Editing a nanobody against the CRISPR-associated endoribonuclease Cas2

Target, Cas2 from Bacillota: MNVICVYDVDSAKCVKLMKVLRRYLFHVQDSVFQGVLTPKQFRVLQNELKELTSEKDSVIFYFTYNDKDLNTTSYGRAPEDRTIIM

Starting nanobody: EVQLVESGGGLVQPGGSLRLSCTASGMDTDSVVFGWYRQAPGNQRELAATISSEGSTGYADSVKGRFTISRDKNTVYLQMNSLKPEDTAVYYCHLLLIYSKRRIDSYWGQGTQVTVSS

This is the structural model for those sequences.
Amino acid sequence: MNVICVYDVDSAKCVKLMKVLRRYLFHVQDSVFQGVLTPKQFRVLQNELKELTSEKDSVIFYFTYNDKDLNTTSYGRAPEDRTIIM
Amino acid sequence: EVQLVESGGGLVQPGGSLRLSCTASGMDTDSVVFGWYRQAPGNQRELAATISSEGSTGYADSVKGRFTISRDKNTVYLQMNSLKPEDTAVYYCHLLLIYSKRRIDSYWGQGTQVTVSS
């Protein structure tokens, strides 16, 4: 399954969180990681990130099983959704 | 509408080289991340290489040192050297449009076949 992870966490947590993510996904830019995971790997990754985060943090997963329609699941508070149009 | 046009696949002997290209159009943001994924028959699709909007690159261990991803604005390239039979797959151009943490769009090319065979 194709997986994209986006997060917004306190800066003190970034190093630990990125270290976990690098075991499963490729760092793309900023707080965005992507790759391909089995359903088991995806479940394990979600659990590991939950242990590192709190309700004040934001973690969003975009995923698809069949290269169609992205699904989302998220933990914590909604991240700031500010769009800059140039 | 966003469109991806892939080219450069084909048949090559082991040890040979190919260069894939993919041109993206119709985007309304500069926050564009390209990737090359590949899928061999009977296998799960895998990320081979990625390049960020700022030019930062990443590679799967299986291709590191042999493949080079690069971009010129909205065209992404994959230079594949020292090709092995294990590199035989359909290669897909992949595009992420990152508008915000809550809005990401994903687009796939139709794929181009790469066959490495003697």

The site on Cas2 was a face of β-strands bordered by loops. In the starting model, the nanobody's CDR1 and CDR2 met the target around Q29, while its framework touched target N2, F26, Q34, V36 and D67. CDR3 lay across target I4, V6 and Y62 and reached the loop containing P79. Both chains are numbered sequentially, without an antibody scheme, and every edited position belongs to the binder. All structures and binding outcomes here were predicted by computation, not measured.

Mutant 1. R102K replaced a CDR3 arginine that rested against target P79 and D81 and hydrogen-bonded through its backbone to target Y62. The calculation showed no clear preference, and the starting sequence remained the working design. Lysine kept the backbone bond but lost the packing, which suggested that those loop contacts mattered little at this stage.

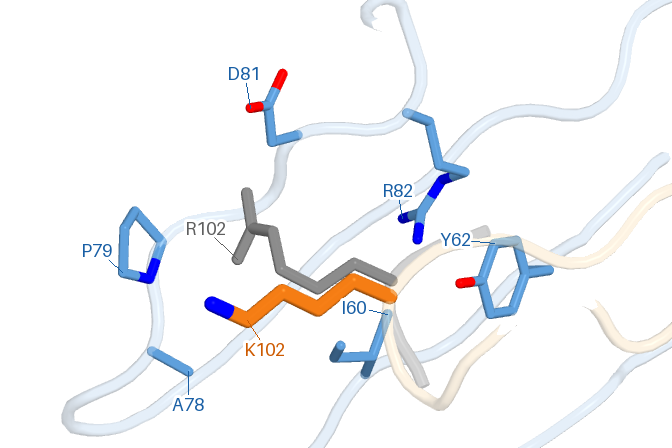
R102K beside target Y62, P79 and D81, with the old side chain gray, the new one orange and target residues blue. Throughout, dashed lines are the polar contacts of just the one model drawn; only those that persist from model to model count as bonds in the text.

Mutant 2. L96H altered a CDR3 leucine that lay against target I4. The mutant was expected to be a much weaker binder than the working design. Its placement on the target was too uncertain to assign new contacts, but a polar ring was probably a poor substitute for leucine beside a hydrophobic side chain.

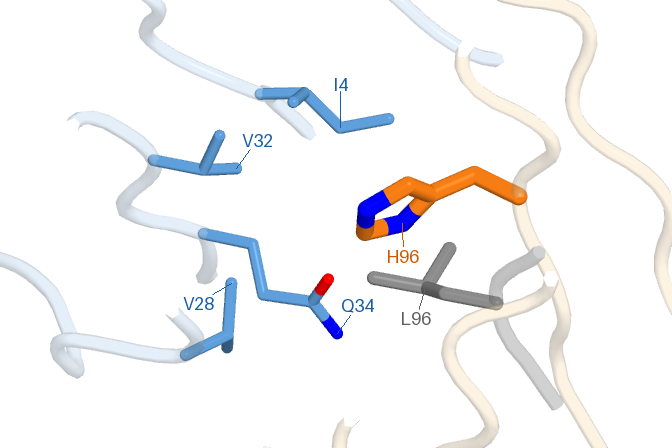
L96H with target I4, V28, V32 and Q34.

Mutant 3. Y99D and R103E put two acids into CDR3, where Y99 had grazed target R82 and T83 and the backbone of R103 had bonded to target Y62. The calculation strongly disfavored the pair, and no reliable binding geometry emerged. The added negative charge may have been repelled by target acids such as E80 and D81, although neither edit was tested alone.

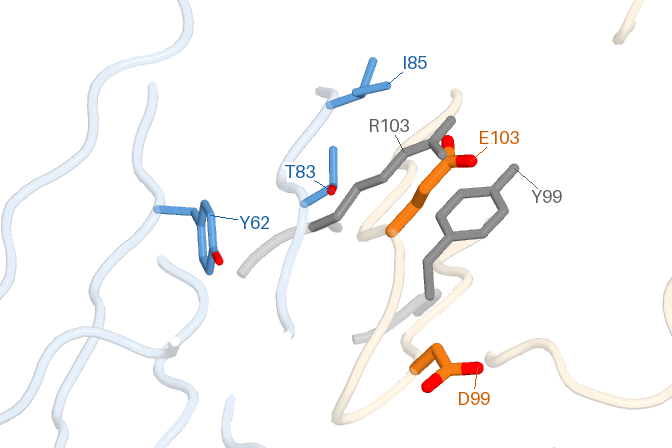
Y99D and R103E with target Y62, T83 and I85.

Mutant 4. I104V removed one carbon from a CDR3 side chain in contact with target Y62. This edit was favored by the calculation and entered the working design. Valine touched both V6 and Y62 of the target and made a backbone hydrogen bond to Y62. Binder R102 gained contact with target I60, while binder K101 lost its contacts with V6 and Y62, and binder Y37 lost its bond to target Q34. The smaller, still hydrophobic side chain perhaps let CDR3 settle better on the strands.

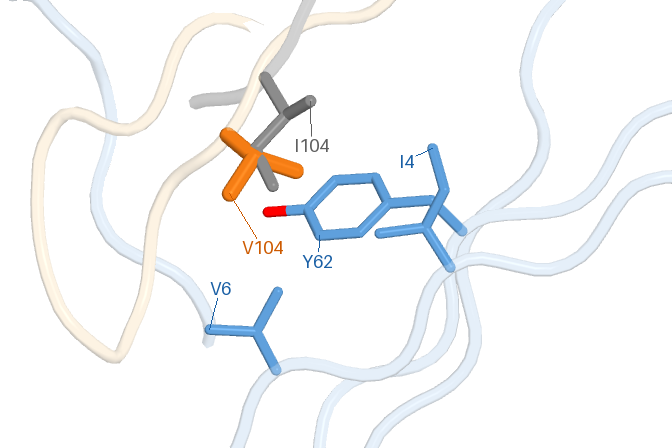
I104V with target I4, V6 and Y62.

Mutant 5. G58T and Y59M changed neighboring CDR2 residues. The glycine had no lasting contact, and the tyrosine only brushed target F26. A stronger binder was expected, and both edits were carried forward. T58 packed against F26 and hydrogen-bonded to the backbone of target H27, whereas M59 remained marginal. The contacts pointed to threonine, which offers both a methyl and a hydroxyl group, but no mutant separated the two edits.

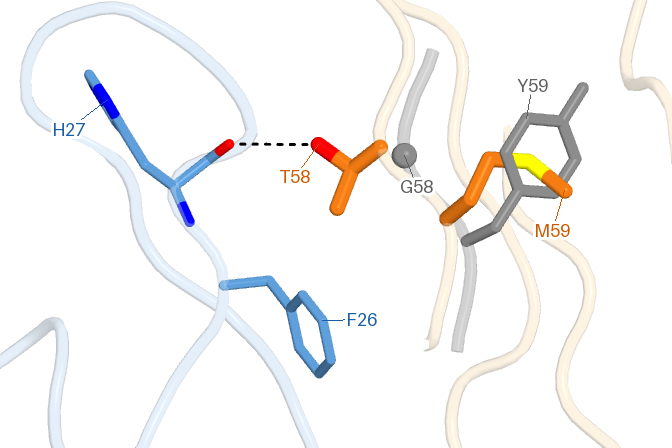
G58T and Y59M with target F26 and H27.

Mutant 6. R102Y replaced an arginine that by now lay against target S58, I60, R77 and E80. Despite the like charge of R77, it formed a salt bridge with E80 and hydrogen bonds to the target backbone at A78 and E80. The calculation disfavored the edit. Tyrosine bonded to target D8, R77 and Y62, and binder K101 gained a salt bridge with D8. However, the links to A78 and E80 disappeared, including one from binder S100, as did the bond from binder V104 to Y62. The new contacts apparently did not repay these losses.

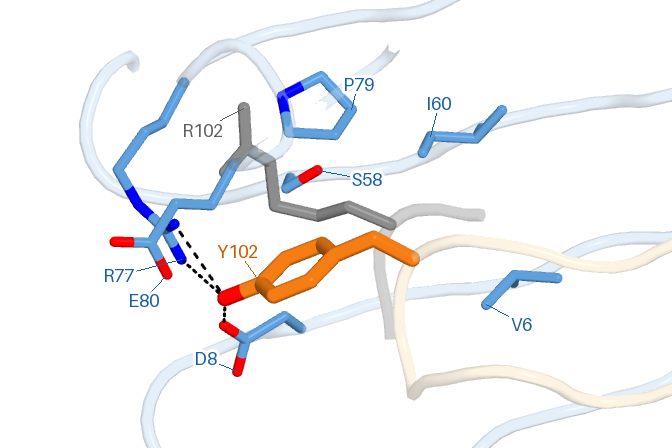
R102Y with target D8, S58, I60, R77 and E80.

Mutant 7. D105E lengthened a CDR3 acid that only skimmed target R82. Predicted binding was essentially unchanged, so the working design kept aspartate. Glutamate found no stable partner, consistent with a peripheral position. The backbone bond from binder V104 to target Y62 was lost here without evident cost.

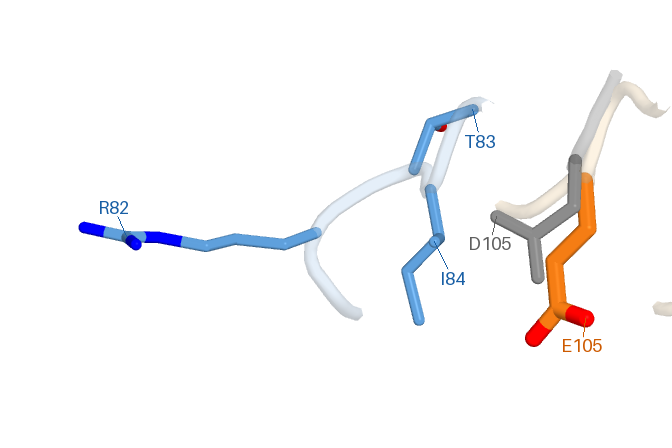
D105E with target R82, T83 and I84.

Mutant 8. S100K and R103K introduced two lysines into CDR3. S100 had hydrogen-bonded to target E80, and R103 had leaned on target R82 despite their like charges. The mutant was expected to bind more weakly. K103 still touched R82, but K100 made no lasting contact, and binder R102 lost its bonds to the target backbone at A78 and E80. Binder K101 left target D8 for a salt bridge with E80. Disruption of the hydrogen bonds around E80 was a plausible cause, though either edit could have contributed.

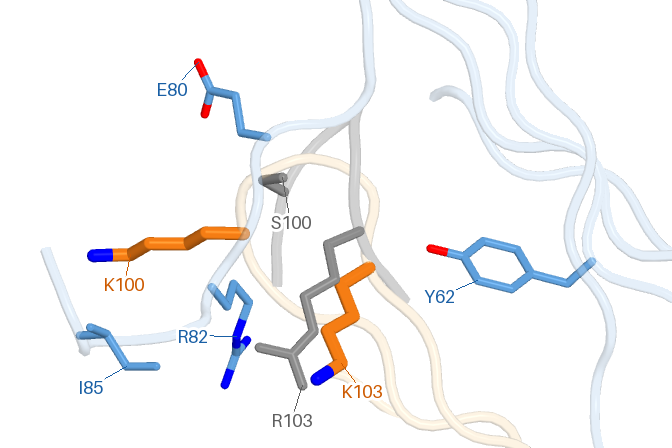
S100K and R103K with target Y62, E80 and R82.

Mutant 9. S100H changed only the serine that bonded to target E80. It was disfavored by the calculation. Histidine held no steady contact, binder R102 again lost its bonds to the target backbone, and binder K101 left target D8. A new contact between binder V104 and target I4 did not compensate. The small serine seemed to help position its neighbors.

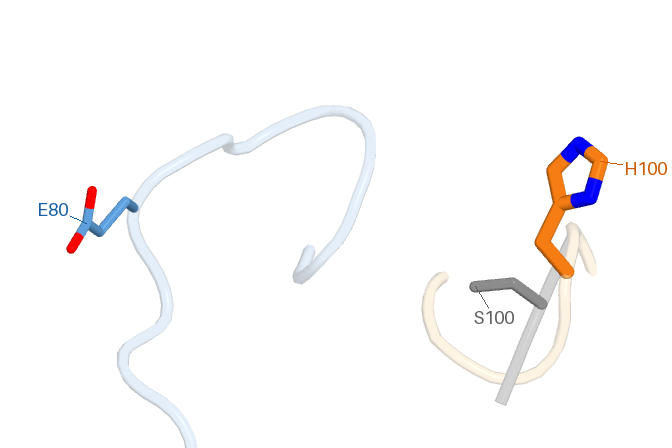
S100H with target E80.

Mutant 10. S100R placed a long, positive side chain where serine had bonded to target E80. The calculation predicted a weaker binder. Arginine formed no salt bridge with E80, and binder R102 traded its bonds to the target backbone for contacts with target V6, Y7 and D8. Three larger residues had now given the same pattern, suggesting that size and hydrogen-bond geometry mattered more here than complementary charge.

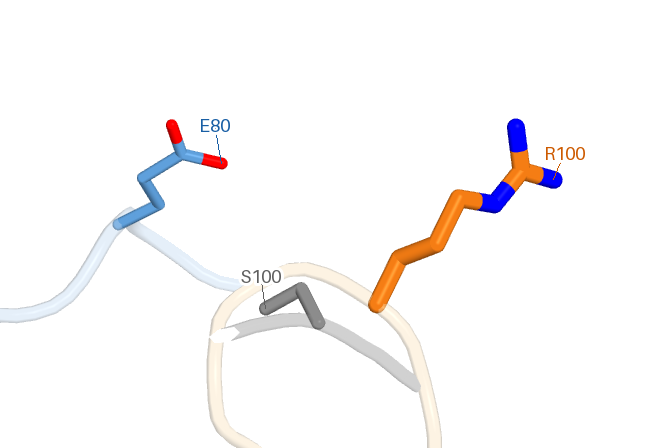
S100R with target E80.

Mutant 11. S31M enlarged a CDR1 serine that in the working design only grazed target Q29. The calculation was indifferent, and the edit was not kept. Methionine lightly touched target Q29 and D30, while binder V33 lost contact with target V28. The extra hydrophobic surface apparently found little to cover.

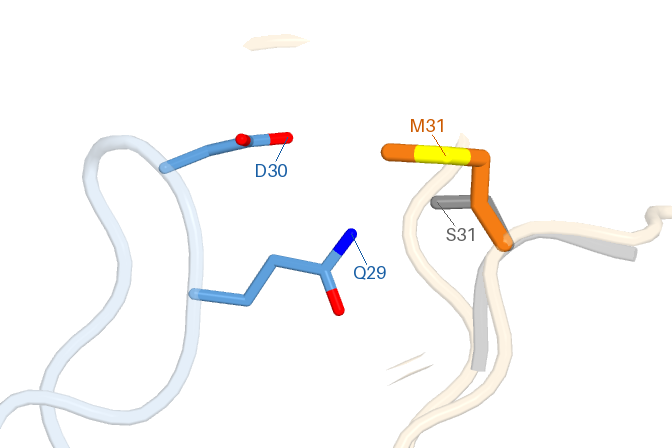
S31M with target Q29 and D30.

Mutant 12. Y99T and R102E replaced a tyrosine that brushed target I85 and the arginine that spanned target S58, I60 and the loop from R77 to E80. A much weaker binder was expected. T99 had no steady partner. E102 touched I60 and bonded to target Y62 and the E80 backbone, but the salt bridge was gone, as were the hydrogen bonds from binder S100 and V104. Placing an acid near E80 was probably costly, although the share due to Y99T was unknown.

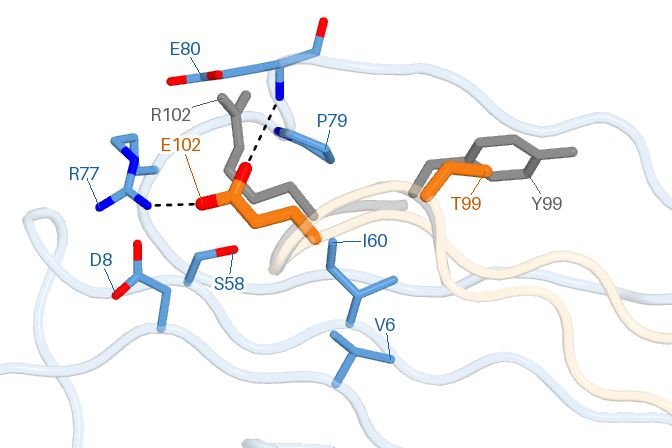
Y99T and R102E with target S58, I60, R77 and E80.

Mutant 13. V104T exchanged a methyl group for a hydroxyl on the valine that sat against target V6 and Y62. The calculation disfavored this by a wide margin. Threonine left both residues and instead made a backbone bond to target T83. Elsewhere, binder E54 gained contact with target Q29, and binder I98 lost target V32. Because valine and threonine are similar in shape, the result implied that this position needed hydrophobic character.

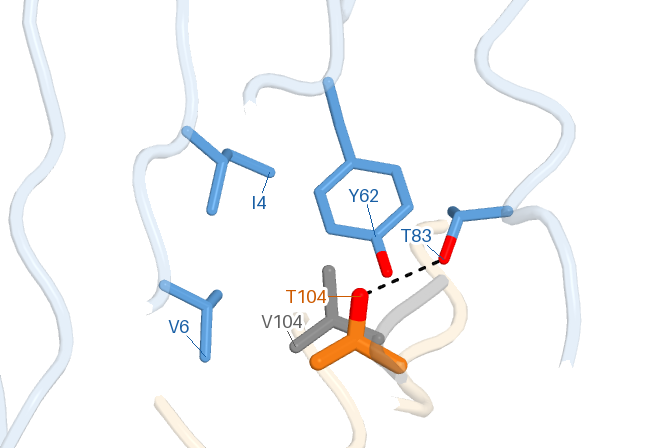
V104T with target I4, V6, Y62 and T83.

Mutant 14. Y99F and R102T removed the hydroxyl from the tyrosine near target I85 and shortened the residue that reached target R77, A78 and E80. The pair was expected to weaken binding. F99 made no lasting contact, T102 engaged only target I60 and Y62, and binder S100 lost its bond to E80. Threonine was probably too short to span strand and loop, though its effect was not isolated.

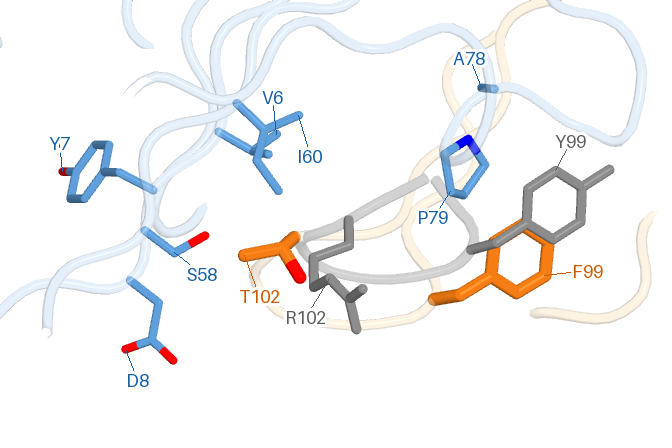
Y99F and R102T with target S58, I60, A78 and P79.

Mutant 15. S56M replaced a CDR2 serine that had no persistent contact with the target. The calculation favored the mutant, which became the working design. Methionine lay along target H27, V28 and Q29, and binder E54 also reached Q29, although binder I98 lost target V32. Unlike the methionine tried at binder position 31, this one appeared well placed to cover unused strand surface.

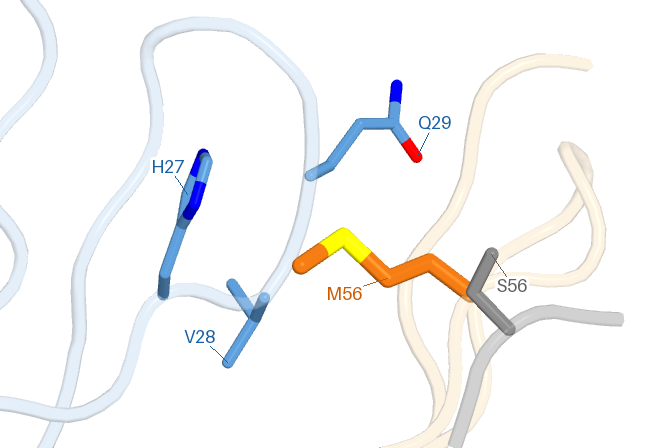
S56M with target H27, V28 and Q29.

Mutant 16. R102Y was tried on the design carrying M56. Here arginine touched target S58, I60, R77 and E80 and bonded to target Y62 and the backbone of A78 and E80. The mutant was expected to be a far weaker binder. Tyrosine retained I60 and Y62 and bonded to R77, but the links to A78 and E80 vanished, including that from binder S100. Binder K101 again gained a salt bridge with target D8. As before, release of the target loop was the likely cost, although the contacts did not clearly explain the larger penalty.

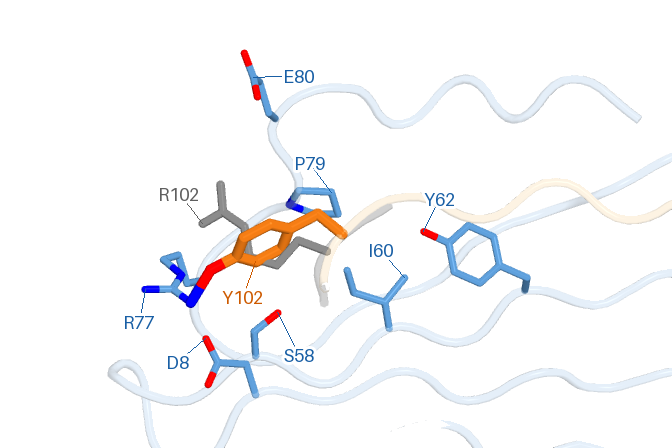
R102Y with target I60, Y62, R77 and E80.

Mutant 17. K101I made a CDR3 position hydrophobic where lysine had touched target D8 and S31. The edit was disfavored by the calculation. Isoleucine contacted target V6, Y7, D8, S58 and I60 and made a backbone bond to target Y62, but the nanobody shifted on the site. Binder S100 lost target E80, binder R102 lost target S58, and binder I98 moved from target Q29 to V32. Broader packing at one position seemed to come at the expense of its neighbors.

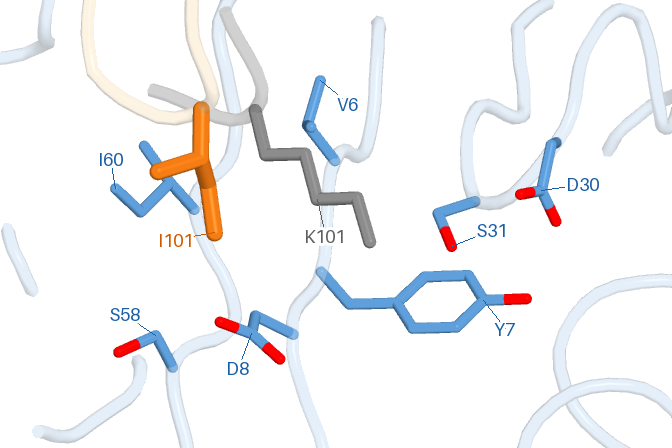
K101I with target V6, Y7, D8, S31, S58 and I60.

The best design overall was mutant 15, which carried S56M, G58T, Y59M and I104V. It was expected to be a much stronger binder than the starting nanobody, and its interface was modelled with confidence.

Final nanobody: EVQLVESGGGLVQPGGSLRLSCTASGMDTDSVVFGWYRQAPGNQRELAATISSEGMTTMADSVKGRFTISRDKNTVYLQMNSLKPEDTAVYYCHLLLIYSKRRVDSYWGQGTQVTVSS

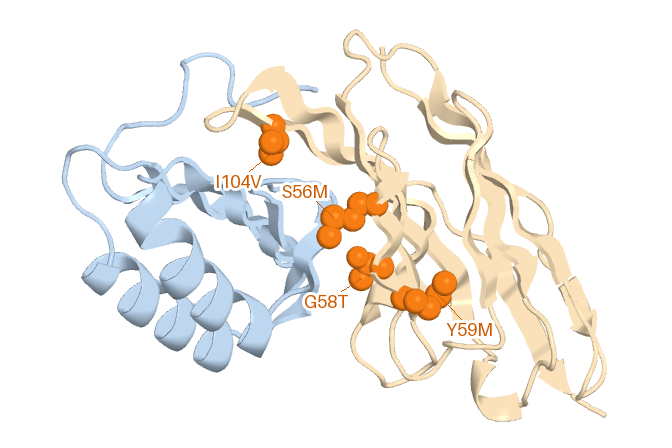
The final complex, with Cas2 pale blue, the nanobody pale orange and side chains that differ from the start as orange spheres.

Against Cas2, the predictions favored hydrophobic side chains on the strand face, with binder L96 against target I4 and binder V104 against target V6 and Y62. Valine was preferred to isoleucine at 104, and the polar replacements tried at 96 and 104 were heavily penalized. Along target F26 to Q29, the predictions favored a long, flexible methionine at binder position 56 and a threonine at 58, the latter tested only together with M59. Binder framework residues Y37, R45, L47 and W108 also lined the interface but were never varied.

At the target loop around E80, the predictions favored a small hydrogen-bonding serine at binder position 100 and a long, positive side chain at 102, where lysine matched arginine in the starting design. They argued against larger residues at 100, isoleucine at 101, tyrosine at 102, and the paired edits that shortened residue 102 or added acids to CDR3. The edits tried at binder positions 31 and 105 made little predicted difference.